Q: What surface does this antibody Fv cover on its target, 2,3,4,5-tetrahydropyridine-2,6-dicarboxylate N-acetyltransferase from the Patescibacteria group?

The target sequence is: MGTRFYHPSGIQIGDGTIIGEYATLDGRGRLTIGNHVDMASQVMLYTSEHDLGDAHFSPIIAPVTIEDYVFIGPRSIILPGVTIGKGAIVAAGAVVTKDVPTMTIVGGVPAKEIGKRAGDIGYRLGRAALFR

The starting design is: VH: QVQLVQSGAEVKKPGASVKVSCKAFGYTFTEHRIHWVRQAPGQGLEWVGWIRPSDGDTKYAQKFQGRVTMTRDTSISTAYMELSRLRSDDTAVYYCARNIGGRTSFILDVWGQGTMVTVSS VL: DIQMTQSPSSVSASVGDRVTIACRASQDVLELLNWYQQRPGKAPQLLIYAASYLHSGVPSRFSGSGSGTDFTLTINSLQPEDFATYYCQQYDIKDITFGGGTKLEIK

Computed backbone of the complex, before any changes:
Amino acid sequence: MGTRFYHPSGIQIGDGTIIGEYATLDGRGRLTIGNHVDMASQVMLYTSEHDLGDAHFSPIIAPVTIEDYVFIGPRSIILPGVTIGKGAIVAAGAVVTKDVPTMTIVGGVPAKEIGKRAGDIGYRLGRAALFR
Amino acid sequence: QVQLVQSGAEVKKPGASVKVSCKAFGYTFTEHRIHWVRQAPGQGLEWVGWIRPSDGDTKYAQKFQGRVTMTRDTSISTAYMELSRLRSDDTAVYYCARNIGGRTSFILDVWGQGTMVTVSS
Amino acid sequence: DIQMTQSPSSVSASVGDRVTIACRASQDVLELLNWYQQRPGKAPQLLIYAASYLHSGVPSRFSGSGSGTDFTLTINSLQPEDFATYYCQQYDIKDITFGGGTKLEIK
């Protein structure tokens, strides 16, 4: 699996969630991952970082929440304090610096809205195996 | 220097509304949330809610849901809190405060001077 | 709802004393806890964030410790300007909850 954990007691992962290989899961600021989340390989979820705009380079420690039915594409980075809303999609390689609304598709560096997800998540159709 | 300057004291009757302003200086207004926190005389701090100036998104404490409205005007770097249907137990100093960094929304590093709102018949 | 309980509600001390103030969360909040100082008639000021990190400009006689549910603010060698009310505040679940405050008075 190759997944790295920082402060595992601060990490909660819901039922039916799939985490790809070589992920980074940072629980130092509380990481909550919901049910039926599909995370591709090499995704990095950080709840701690340093404030580059601060003269003392002080730490930023803030919760990250990934709500149910979210898909996170490979090599994406989620920064401290971000909530990714239910059913949202993070495109491959995105750096998410702001909250992502429900059913919204974001991409890029920094990530921006590039579309909306179809209204029916279609759990039975899953799609979990299609984005590895 | 980084500073939040609030509007002056208000005296209101029960049932009225009050709107308090909070003007930001010395930083990029849209990069930090504005929180509102109140303090009744001789009492502790009570969180009212926040507004995100970049898009106008808000969250209110359950106690104030339905009575509080937070807005902002980014052209003048000013946030507003309006509390309606005032009661005598809304008498308090109302503070605005910003978070320490854009994504650390709950660490409040700069506070306004406070606005006294007195509700009396 | 996370409840924050501070103790004691007030404490009397002399200049030069070492004072500790406790804050207890009703559930585990990791290290997601801040401390504020409020001098009489003034707005609160951030003192410590994330349980133990001093905010810029805060004197080193202040320190914070703890994690989970139990937190402590310590003031070593109390100074005249330290007579104030101190509040803890958690930020684990995106709602802000303050403790009831601890008033530090001169003996």

A: It covers a patch of strands and loops, where target P59, I61, P63, L79 and P80 offer nonpolar surface and R30, E49 and D99 supply charges. Antibody residues are labelled heavy or light and numbered sequentially along each chain. All structures and changes in binding here are predictions, not measurements.

Q: The first trial makes heavy S105K and light V29I. What happens?

A: Heavy S105, in CDR-H3, has no stable contact, and light V29, in CDR-L1, grazes target R30. Predicted binding is improved, and this becomes the current lead. The lysine hydrogen-bonds to target T83 and the G81 backbone and forms a salt bridge with D99. It probably explains the gain, since light I29 still only grazes target R30, though neither mutation is tested alone.

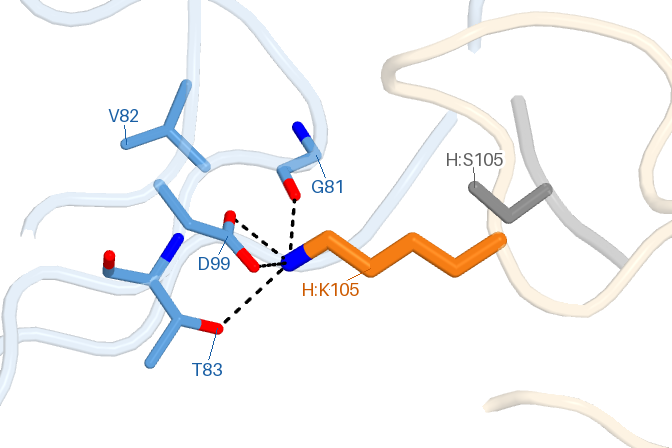
Heavy S105K, old side chain gray and new orange, with target G81, V82, T83 and D99 in blue. Throughout, dashed lines are the polar contacts of just the one model drawn; some don't hold up in repeat predictions, and the text doesn't count them.

Q: What about light Y53R/Y91T?

A: Light Y53, in CDR-L2, rests on target P59 and I61. Light Y91, in CDR-L3, hydrogen-bonds to the target I61 backbone and touches P63. The variant ranks far worse than the current lead. It cannot be placed reliably, perhaps because two rings are lost from a nonpolar patch.

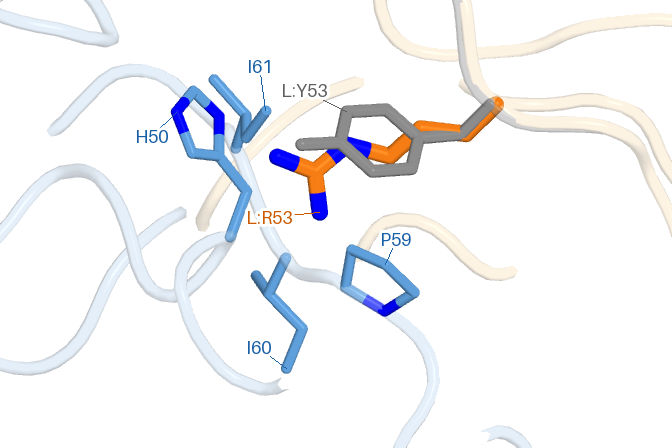
Light Y53R, laid onto the earlier design's pose, near target P59, I60 and I61.

Q: And heavy D57N with light D95P?

A: Neither aspartate, in CDR-H2 and CDR-L3 respectively, holds a target contact. The pair scores below the current lead. The replacements make none either, so contacts do not explain the drop.

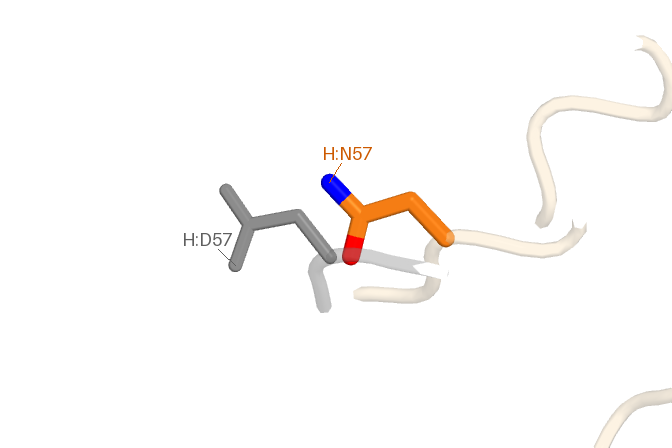
Heavy D57N, with no target residue close enough to draw.

Q: How does light L32Y/Y49W fare?

A: Light L32, in CDR-L1, lies against target G29 and I61, and light Y49, in the framework, against target P59. Predicted binding is greatly reduced. No dependable arrangement emerges; the larger side chains may crowd the interface.

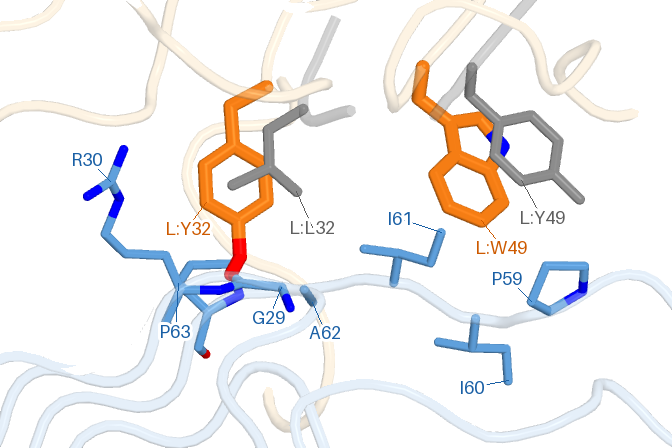
Light L32Y/Y49W with target G29, R30 and P59 through P63.

Q: Next is heavy R103L with light Y53Q. What is replaced?

A: Heavy R103, in CDR-H3, forms a salt bridge with target E49, hydrogen-bonds to the P80 backbone, and lies along L79 through V82 and T97. Light Y53 covers target P59 and I61. By the model, the variant is far less likely to bind. Its placement is uncertain, plausibly because leucine supplies neither of arginine's polar interactions.

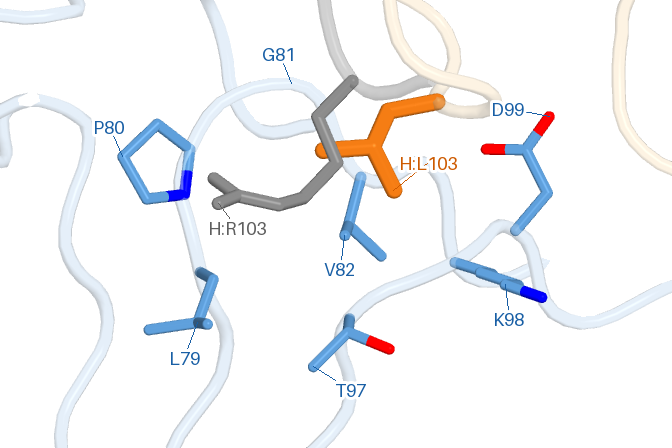
Heavy R103L beside target L79 through V82 and T97.

Q: What does heavy R52K/K105T do?

A: Heavy R52, in CDR-H2, and heavy K105 both pair with target D99, the lysine also bonding to G81 and T83. The change is predicted to be harmful. Heavy K52 only brushes target D99, and heavy T105 touches target A62. Heavy E31 gains a salt bridge to target K98, and heavy T104 bonds to target G81 and D99, while some packing on target P80 and G10 disappears. The new bonds apparently cannot replace the original ones.

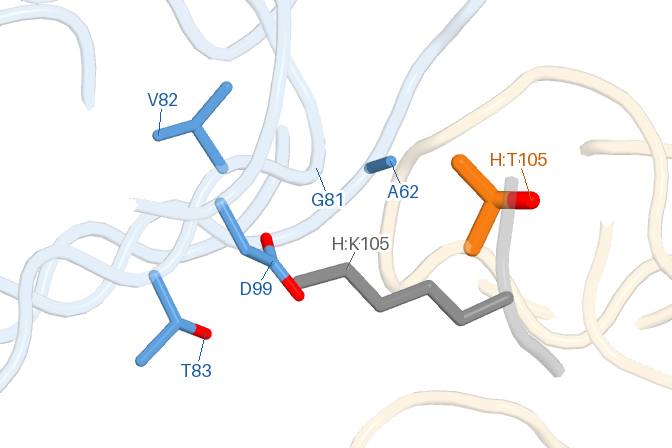
Heavy K105T near target A62, G81, T83 and D99.

Q: How about heavy R103F with light L32F?

A: The arginine links target E49 and the P80 loop, while the leucine meets target G29 and I61. This scores far below the current lead, with no trustworthy binding geometry. Losing the charge pair is a likely cause, though the light mutation could contribute.

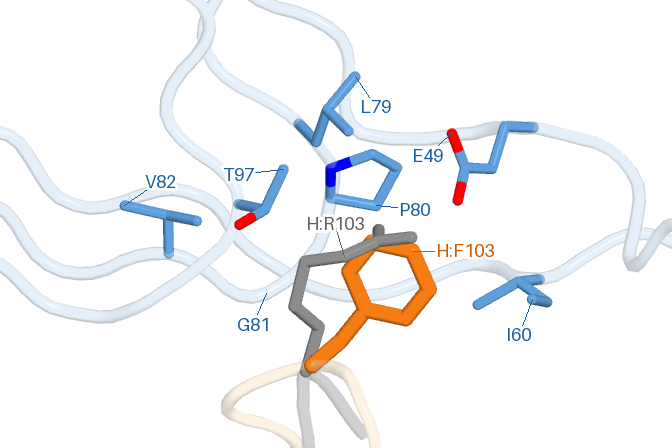
Heavy R103F with target E49, L79, P80 and T97.

Q: And heavy D55N/K105T?

A: Heavy D55, in CDR-H2, has no lasting contact; heavy K105 engages target G81, T83 and D99. Predicted binding is reduced. The threonine again touches target A62, as does light Y91 now. Two setbacks sharing heavy K105T suggest that threonine is too short to reproduce the lysine's bonds.

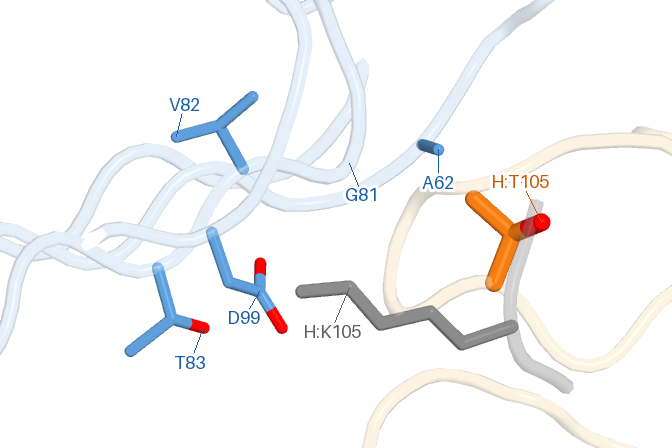
Heavy K105T beside target A62, G81, T83 and D99.

Q: What follows from heavy R103M with light E31H?

A: Heavy R103 holds target E49 and P80, whereas light E31, in CDR-L1, has no consistent partner. The design ranks far worse, and its position on the target is unresolved. Methionine is long and flexible but uncharged, so reach alone seems insufficient.

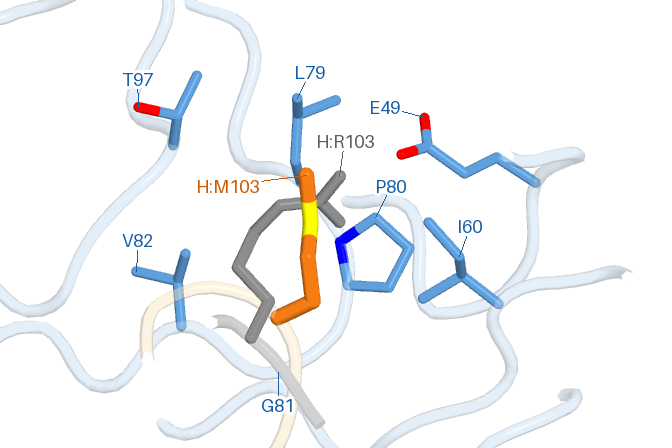
Heavy R103M near target E49, L79, P80 and T97.

Q: What about heavy G101H/G102P?

A: Neither CDR-H3 glycine makes a steady contact. By the model, the variant is more likely to bind, and it becomes the current lead, retaining heavy S105K and light V29I. Heavy H101 now leans on target I60, while heavy P102 gains no contact. The added packing may help, and proline may stiffen the loop, but their contributions are not separated.

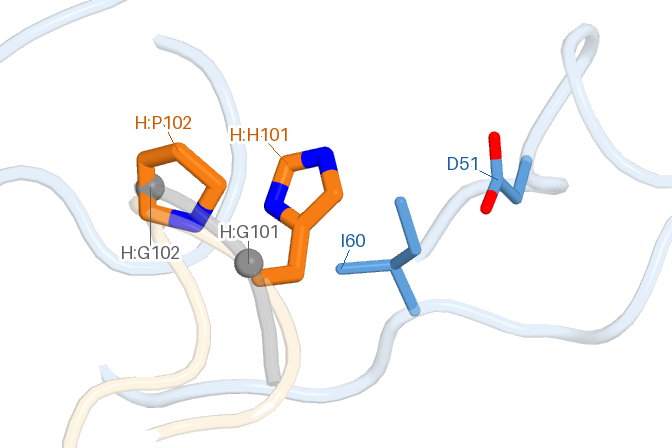
Heavy G101H/G102P with target D51 and I60.

Q: How does heavy R103T with light D92E compare?

A: Heavy R103 pairs with target E49 and contacts L79, P80 and T97. Light D92, in CDR-L3, sits against target R30 in a salt bridge. Predicted binding is sharply reduced. The glutamate preserves those R30 interactions. The threonine keeps the bond to the target P80 backbone and touches G81, but loses E49, L79 and T97, making it the likelier cause.

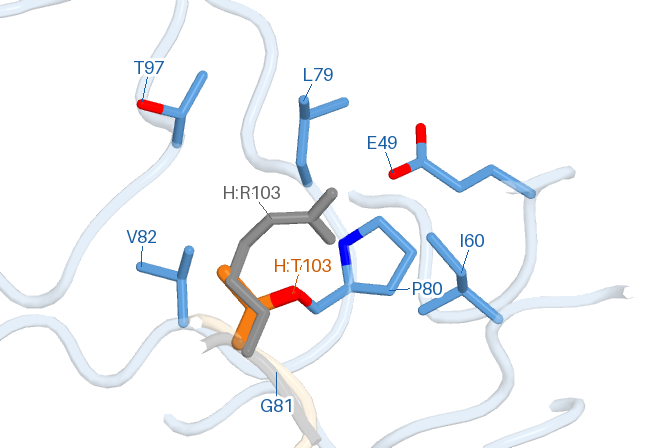
Heavy R103T beside target E49, P80, G81 and T97.

Q: And light L32I/Y91L?

A: Light L32 touches target G29, and light Y91 bonds to the target I61 backbone. The pair is predicted to be very harmful. Both replacements contact target R30, with isoleucine keeping G29, but the I61 bond is gone. Light D28 and D92 lose contacts with target R30, and light Y49 its packing on target P59, suggesting that the light chain shifts.

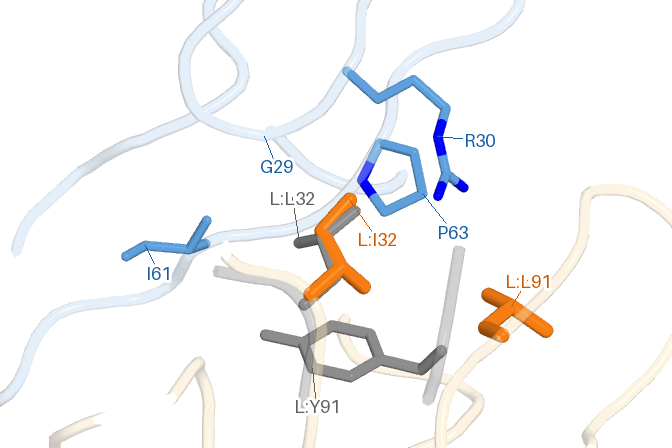
Light L32I/Y91L with target G29, R30, I61 and P63.

Q: What happens with light L32V/Y53I?

A: The old residues rest on target G29 and P59, respectively. The variant scores far below the current lead. Both contacts survive and valine adds target P63, although light Y49 stops packing against target P59. These modest differences do not readily explain so large a drop.

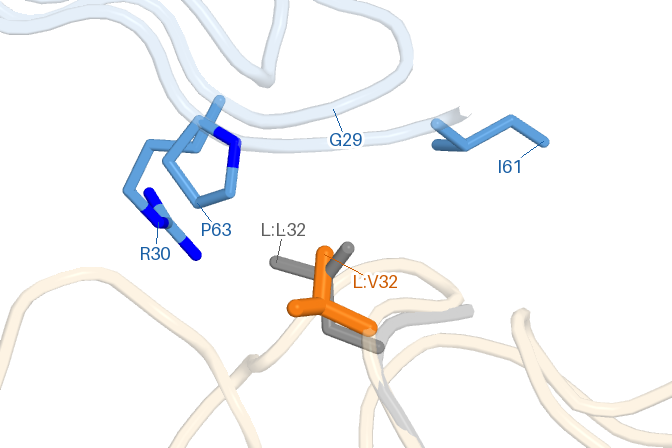
Light L32V near target G29, R30, I61 and P63.

Q: What of heavy K105T with light D92Q?

A: The lysine bonds to target G81, T83 and D99, and the aspartate pairs with target R30. This ranks far worse. Threonine finds no stable contact, glutamine packs and hydrogen-bonds with target R30 without the charge pairing, and light Y49 loses its packing on target P59. Giving up salt bridges on both chains probably accounts for it.

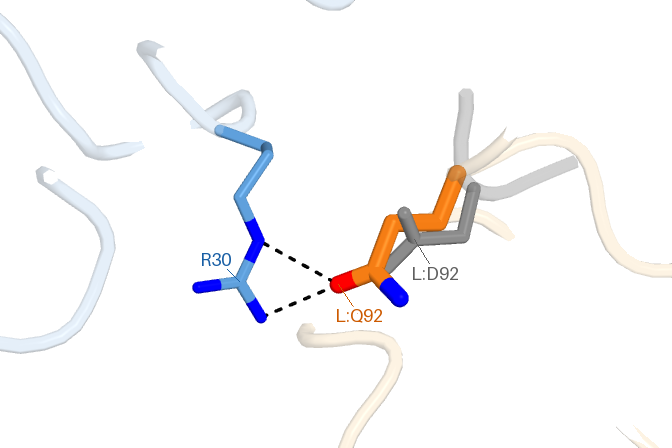
Light D92Q with target R30.

Q: And light Y49V/Y53V?

A: Both tyrosines lie against target P59, and light Y49 also bonds to its backbone. Predicted binding is essentially unchanged, so the current lead stays. Light V53 still touches target P59, light V49 loses contact, and the salt bridge from heavy R52 to target D99 disappears. Neither ring appears essential.

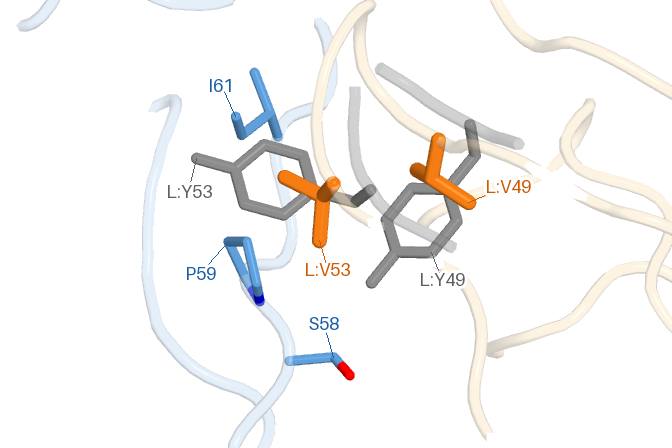
Light Y49V/Y53V beside target S58, P59 and I61.

Q: How does light L30H/Y53H do?

A: Light L30, in CDR-L1, nestles against target G10 and R30, and light Y53 against target P59. The model finds this much less likely to bind. Light H30 bonds to target H7 and the G27 and R28 backbones, and light H53 covers target P59 and I61. Meanwhile, light D92 loses packing on target R30, and heavy R52 loses its salt bridge. The new hydrogen bonds may not repay the disturbed packing.

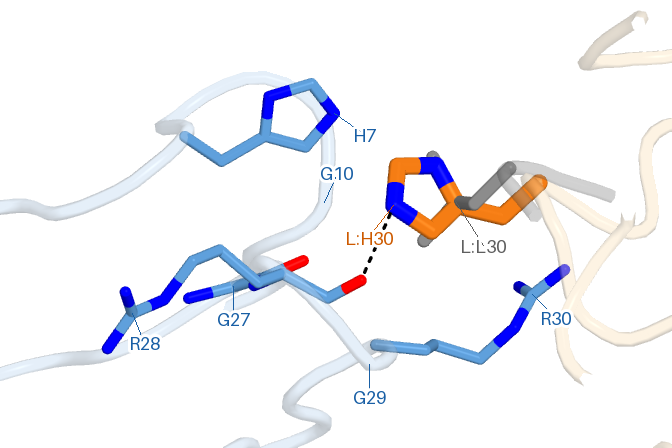
Light L30H with target H7, G10 and G27 through R30.

Q: What about heavy R103E with light L30F?

A: The arginine engages target E49, L79, P80 and T97, and the leucine target G10 and R30. Predicted binding is greatly reduced, and no convincing complex emerges. Glutamate may be repelled by target E49, though the phenylalanine's share is unknown.

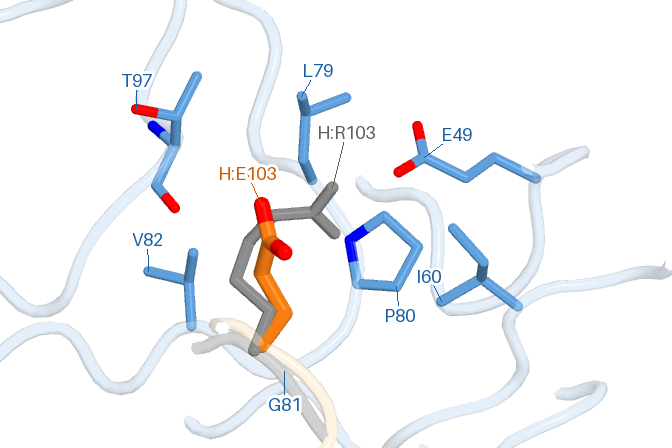
Heavy R103E near target E49, L79, P80 and T97.

Q: Which design ranks best overall?

A: It carries heavy G101H/G102P/S105K and light V29I: VH: QVQLVQSGAEVKKPGASVKVSCKAFGYTFTEHRIHWVRQAPGQGLEWVGWIRPSDGDTKYAQKFQGRVTMTRDTSISTAYMELSRLRSDDTAVYYCARNIHPRTKFILDVWGQGTMVTVSS VL: DIQMTQSPSSVSASVGDRVTIACRASQDILELLNWYQQRPGKAPQLLIYAASYLHSGVPSRFSGSGSGTDFTLTINSLQPEDFATYYCQQYDIKDITFGGGTKLEIK

It ranks far better than the start, with moderate confidence in its predicted interface.

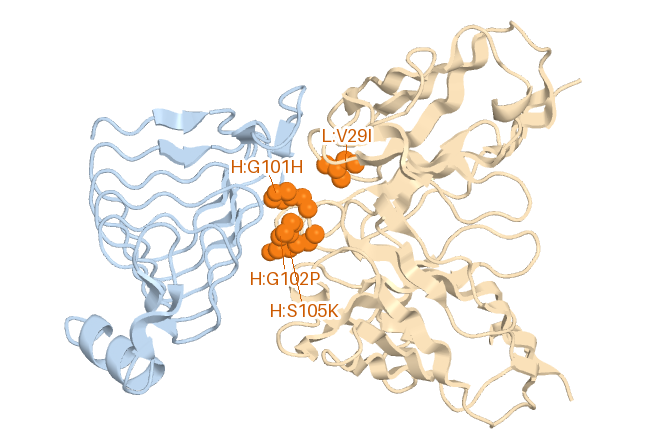
The final complex, target pale blue and binder pale orange, with side chains that differ from the start as orange spheres.

Q: So what does this target want from a binder?

A: The predictions favor long, positive side chains in CDR-H3: arginine at heavy 103 for target E49 and the P80 loop, and lysine at heavy 105 for target G81, T83 and D99. Heavy R33 and R52 also pair with that aspartate. Histidine at heavy 101, against target I60, is favored together with proline at heavy 102.

On the light chain, they favor leucines at 30 and 32 near target G29 and R30, tyrosine at light 91 for the target I61 backbone, and an acidic residue at light 92 for target R30. Light 49 and 53 tolerate a pair of valines.

The changes to avoid are replacing heavy R103, shortening heavy K105 to threonine, and altering light L30, L32 or Y91, even for extra contacts. Because every mutation comes paired with another, these preferences at single positions remain inferences.